Mutating a minibinder against a GatB/YqeY domain-containing protein

The target was a GatB/YqeY domain-containing protein from unclassified Chloroflexota.

Target sequence: MRSHPRAASARRPSGASARREPIQVATLKERLEADLRTAMKAQDATRRDTLRLILAGVHNVEVEKQSSSLADADVVGVLQKQAKMRREAMETMSSRPEIVAREKSELVVIESYLPTQLSRDAIADRARAAIAAVGAKSPADQGKVMQRLMPEMRGQADGKVVASVVGELLAKGGA

Starting binder sequence: SEEEEALREQARQVAARLRRALRRRRSSGSGSGESGEEVRRELRFLLQQALRVMDAAPRDGIPFTEADLEELVREAE

Predicted structure:
Amino acid sequence: MRSHPRAASARRPSGASARREPIQVATLKERLEADLRTAMKAQDATRRDTLRLILAGVHNVEVEKQSSSLADADVVGVLQKQAKMRREAMETMSSRPEIVAREKSELVVIESYLPTQLSRDAIADRARAAIAAVGAKSPADQGKVMQRLMPEMRGQADGKVVASVVGELLAKGGA
Amino acid sequence: SEEEEALREQARQVAARLRRALRRRRSSGSGSGESGEEVRRELRFLLQQALRVMDAAPRDGIPFTEADLEELVREAE
């Protein structure tokens, strides 16, 4: 007696054709979820716990935006914030190498999902272009420069480093 | 869920460490110079850990009030 031939057929409504998507453009969130499952199976506590915090942060942003999925750029924002938290902890506890090493191991995990970070020279090049674009001439204009520059720097540079570079360039602008 | 349970456990651990560190600061009074500075550094680190959990978890699952965190920020400075 065939008790379930239609159950297989019922699983093939028009929704089944959505599974014919191109072979592979996993979203950043999908990569993080897959890597969490891998870390759990491997019993890699550092990677597992780091990925749990990242994905919980992604979920909070999804709730805030009332969205069931985020663009990769929003996920990068979450990663950037969490990387900053590890860098700050490493600075705070710089005299405690055991703690710095633990924070560094988490930071390495987070940074593996971020775009390549810009060097200070590359930041300076972009800062000079932004200064020119807004007509900035003095340190008083730094806020205007930062408002123009920071959206394009997201995920590629630390805001403190960018601000430092901009401040240096505006201080030297008279030369 | 498993993720929520893990976050709650992490929050409990951070809260316990924060409470111990805060008790130590209170019992040492104003503290001597270098010893007091070490306690403040540890409080800043634990505050950073607490903010990490708060950023990642729903507010209902966080074992700290805003008043608790404001006190910790003040004491860490």

Nothing here was measured in the laboratory: all structures and effects on binding are computed predictions.

The first candidate made the mutations A6Y and F45V in the starting binder, the initial parent. A6, in helix 1, grazed target R52, while F45, in helix 2, lay against target A89, M93 and I99. The pair was predicted to weaken binding greatly and was discarded. The candidate could not be placed reliably on the target. Valine may be too short to cover that nonpolar patch, although the added bulk at position 6 could also have been responsible.

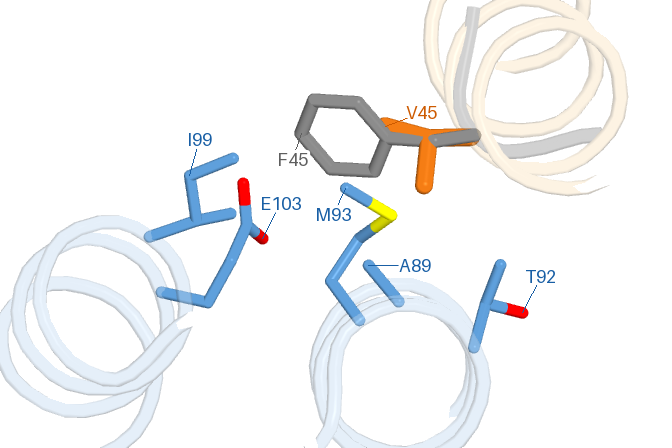
F45V laid onto the parent's pose near target A89, M93 and I99, with the old side chain gray, the new one orange and target residues blue. The close-ups each come from a single predicted structure, whose polar contacts are dashed; the text counts only contacts that most of the models share.

The next candidate combined R41E with F45Y. R41 rested on target T92 and M93, beside the patch covered by F45. Binding was predicted to weaken, so the parent stayed. No dependable pose emerged, leaving it unclear whether the reversed charge or the added hydroxyl mattered more.

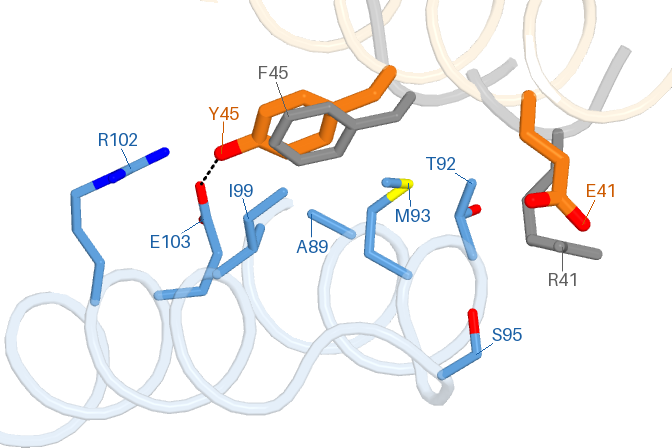
F45Y and R41E with target A89, T92, M93 and I99.

R52K and A56P came next. Binder R52 formed salt bridges with target E103 and E106 and lay along target L53, M85 and R86; the backbone of A56 hydrogen-bonded to target N60. These mutations were predicted to weaken binding severely and were dropped. The bound arrangement was uncertain. Lysine may bridge the glutamates less well than arginine's broad guanidinium group, and proline may have distorted the end of the helix.

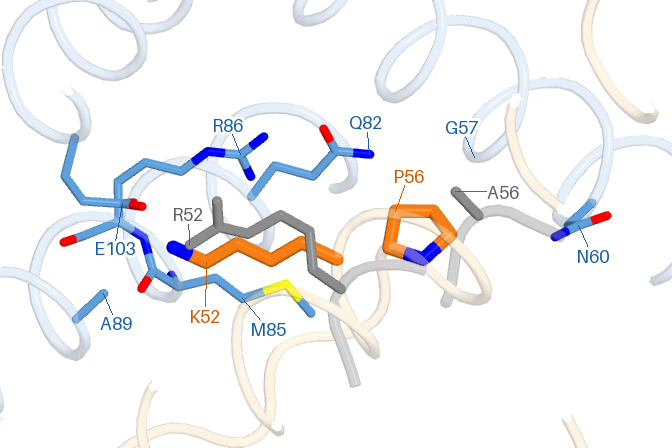
R52K and A56P laid onto the parent's pose near target N60, M85, R86 and E103.

Another candidate carried R44K and Q48N. R44 only brushed target T92, whereas Q48 hydrogen-bonded to it and leaned on target E88. This combination was predicted to strengthen binding, and it became the parent. K44 now settled against target T92, and N48 hydrogen-bonded to the backbone of target M85. The shorter amide may have let the helix sit more snugly, though both mutations could have contributed.

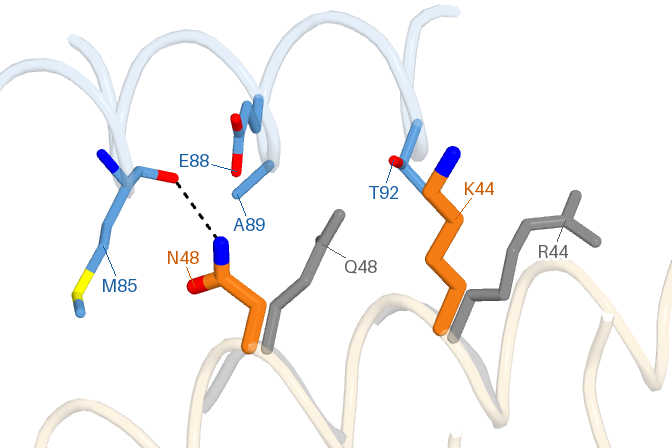
Q48N and R44K beside target M85, E88, A89 and T92.

E3R, R41K, F45Y and A56L were then introduced together. In the parent, E3 formed a salt bridge with target R52, R41 skimmed target T92 and M93, F45 covered its nonpolar patch, and A56 touched target L53. The set was predicted to weaken binding and was not kept. Y45 retained the ring's contacts and added hydrogen bonds to target R102 and E103, L56 reached target L53, G57 and Q82, and K41 remained peripheral. R3, however, lost the salt bridge, a cost that may have outweighed the added contacts.

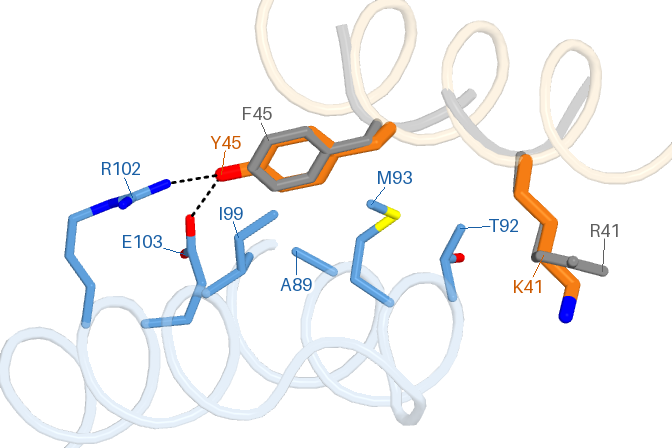
F45Y and R41K with target T92, M93, I99, R102 and E103.

The following candidate paired R52L with D55E. Binder R52 bridged target E103 and E106, while D55 made a salt bridge with target K81 and a backbone hydrogen bond to target N60. Predicted binding weakened sharply, and the parent was retained. There was no trustworthy pose to inspect. Leucine cannot form salt bridges, which offers a likely explanation, but the longer acid at position 55 may also have fitted poorly.

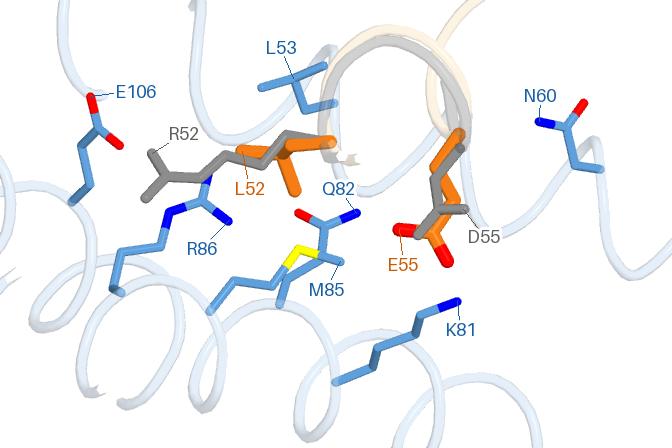
R52L and D55E laid onto the parent's pose near target N60, K81, M85 and E106.

E42Y and N48S changed one residue with no steady target contact, E42, and one bonded to the backbone of target M85, N48. Together they were predicted to weaken binding greatly, and neither was carried forward. The candidate's position on the target was unresolved. Serine may be too short to reach that backbone, though the tyrosine's effect could not be separated out.

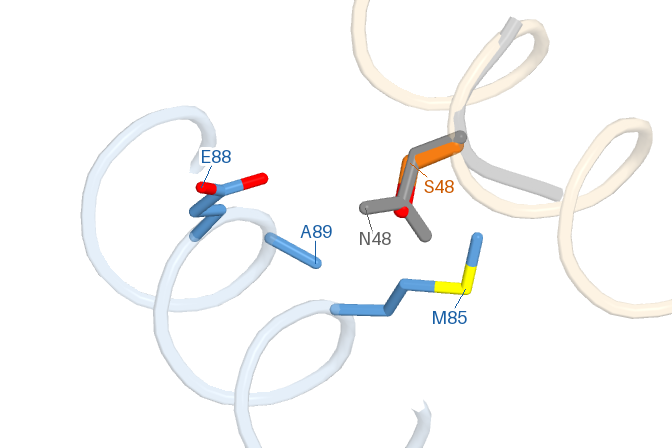
N48S near target M85, E88 and A89.

Two charge reversals, E3K and K44E, followed. E3 was paired with target R52, and K44 lay on target T92. The prediction was weaker binding, leaving the parent in place. K3 had no lasting contact, E44 only grazed target T92, and binder R59 came close to the likewise positive target R52. As with E3R, removing the acidic partner of that arginine was a plausible cost.

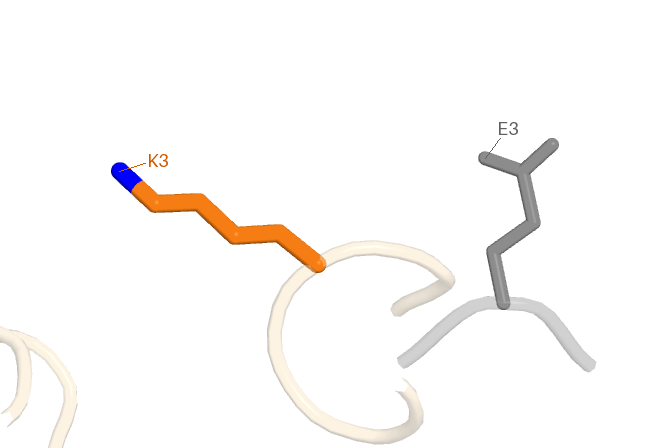
E3K, with the parent binder laid onto the candidate's pose.

E3D and R52E altered the residue paired with target R52 and the one bridging target E103 and E106, respectively. They were predicted to weaken binding drastically and were rejected. No reliable complex was obtained, but a glutamate at binder position 52 would probably be repelled by the target's two. Every candidate replacing this arginine, whether with lysine, leucine or glutamate, had fared badly, although each carried a second mutation.

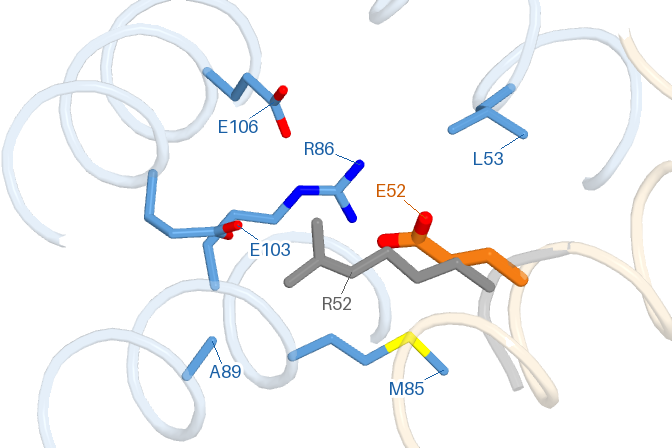
R52E laid onto the parent's pose near target M85, R86, E103 and E106.

F45Y was next combined with A57L. F45 sat on target A89, M93 and I99, and A57, in the loop after helix 2, lightly touched target N60. The mutations were predicted to strengthen binding, and both entered the parent. Y45 kept the nonpolar contacts and hydrogen-bonded to target R102 and E103, while L57 made a backbone hydrogen bond to target N60. Binder A6 settled onto target R52, whereas K44 and A56 lost their packing. Tyrosine appears to suit a nonpolar patch with a charged rim, which suggests that its earlier companions caused those losses, though it was never tried alone.

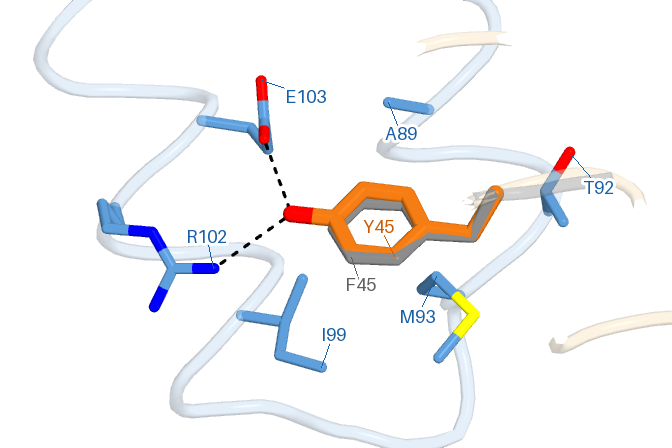
F45Y among target A89, M93, I99, R102 and E103.

In the next candidate, V39I changed a residue without steady target contact, and R41K changed one resting on target T92. Predicted binding was essentially unchanged, so the parent stood. I39 also made no lasting contact. K41 only skimmed target T92, M93 and S95, but K44 regained its packing on that threonine, perhaps compensating.

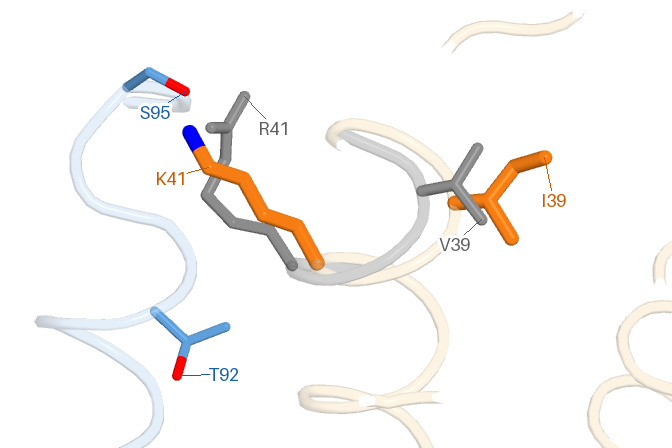
R41K and V39I with target T92 and S95.

E3Y, L7H, N48L and D55N were applied at once. E3 touched target R52, L7 lay on target R52 and L53, N48 bonded to the backbone of target M85, and D55 paired with target K81. This candidate was predicted to weaken binding greatly and was set aside. Y3 shifted to target L36 and L55, and H7 added a hydrogen bond to the backbone of target R52. L48 met target E88 and A89 without the former hydrogen bond, N55 reduced the salt bridge to a hydrogen bond, and L57 lost its bond to target N60. The new contacts apparently could not replace these polar anchors.

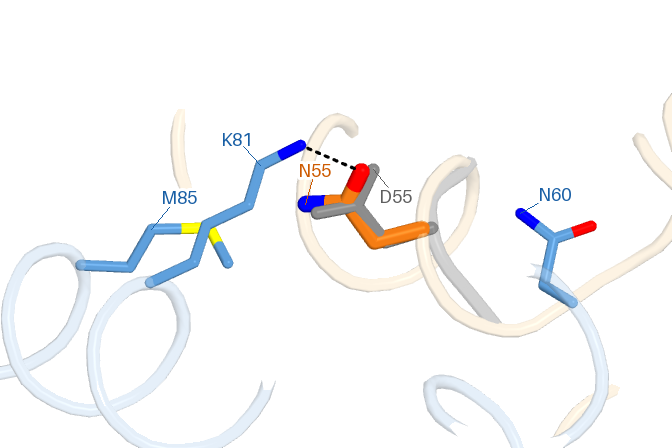
D55N beside target N60, K81 and M85.

R41K then appeared with N48Q. R41 lay against target T92, and N48 held the backbone of target M85. Binding was predicted to weaken greatly, and the parent remained. K41 made only glancing contacts, Q48 hydrogen-bonded to target T92 instead of M85, and L57 again lost target N60. Because R41K had seemed harmless alongside V39I, the longer amide was the likelier cause, perhaps by shifting the helix.

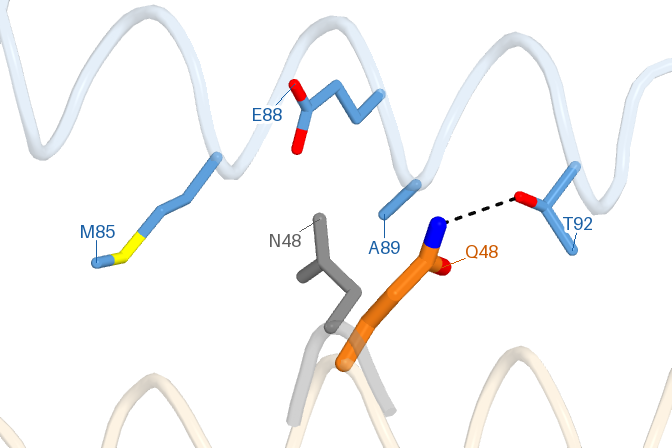
N48Q with target M85, E88, A89 and T92.

G31S, L51Q, G61K and D68E formed another candidate. L51 brushed target M85; the two loop glycines and D68, in helix 3, had no steady target contact. The set was predicted to strengthen binding and became the parent. Q51 still only brushed target M85, the other three gained no stable contacts, and A6 lost its packing on target R52. The contacts did not explain the gain.

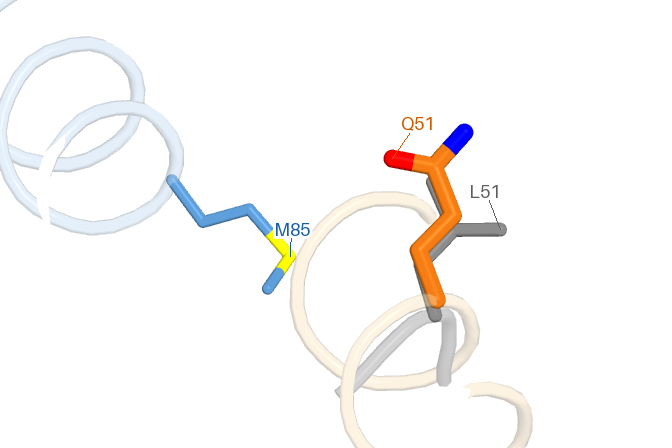
L51Q next to target M85.

R17K and R41K each exchanged arginine for lysine. R17, in helix 1, had no persistent contact, while R41 rested on target T92. The pair left predicted binding about the same and was not adopted. K17 gained no contact and K41 grazed target T92 and M93, again suggesting that position 41 accepts either basic residue.

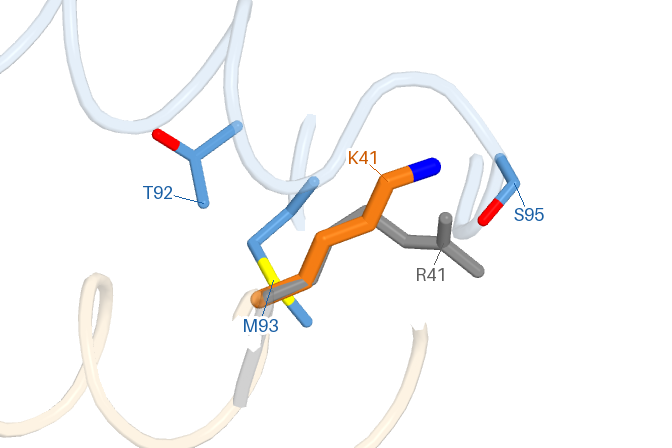
R41K near target T92, M93 and S95.

The best design therefore carried G31S, R44K, F45Y, Q48N, L51Q, A57L, G61K and D68E. It was predicted to bind far more strongly than the starting binder, with a confidently modelled interface.

Final binder sequence: SEEEEALREQARQVAARLRRALRRRRSSGSSSGESGEEVRRELKYLLNQAQRVMDALPRDKIPFTEAELEELVREAE

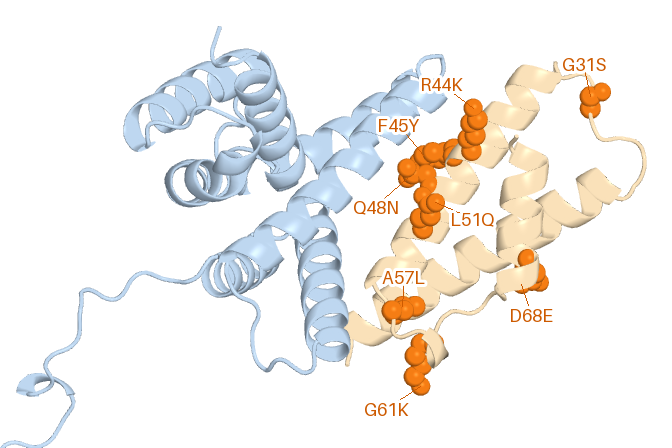
The final complex, with the target pale blue, the binder pale orange and side chains that differ from the start as orange spheres.

Against this target, the predictions favor an interface carried by binder helix 2. Position 45 suits an aromatic ring over target A89, M93 and I99, with tyrosine also reaching target R102 and E103. Position 48 favors asparagine, bonded to the backbone of target M85. Position 52 favors arginine for target E103 and E106, and position 55 aspartate for target K81, while backbone hydrogen bonds link positions 55 and 57 to target N60. At the edges, the favored design places E3 by target R52, a basic residue at 41 by target T92, and E42 in a salt bridge with target R96.

The predictions argue against valine at binder position 45, serine, leucine or glutamine at 48, replacement of R52 or D55, a positive charge at 3, and acids at 41 or 44. Since every candidate combined mutations, each of these preferences remains an inference.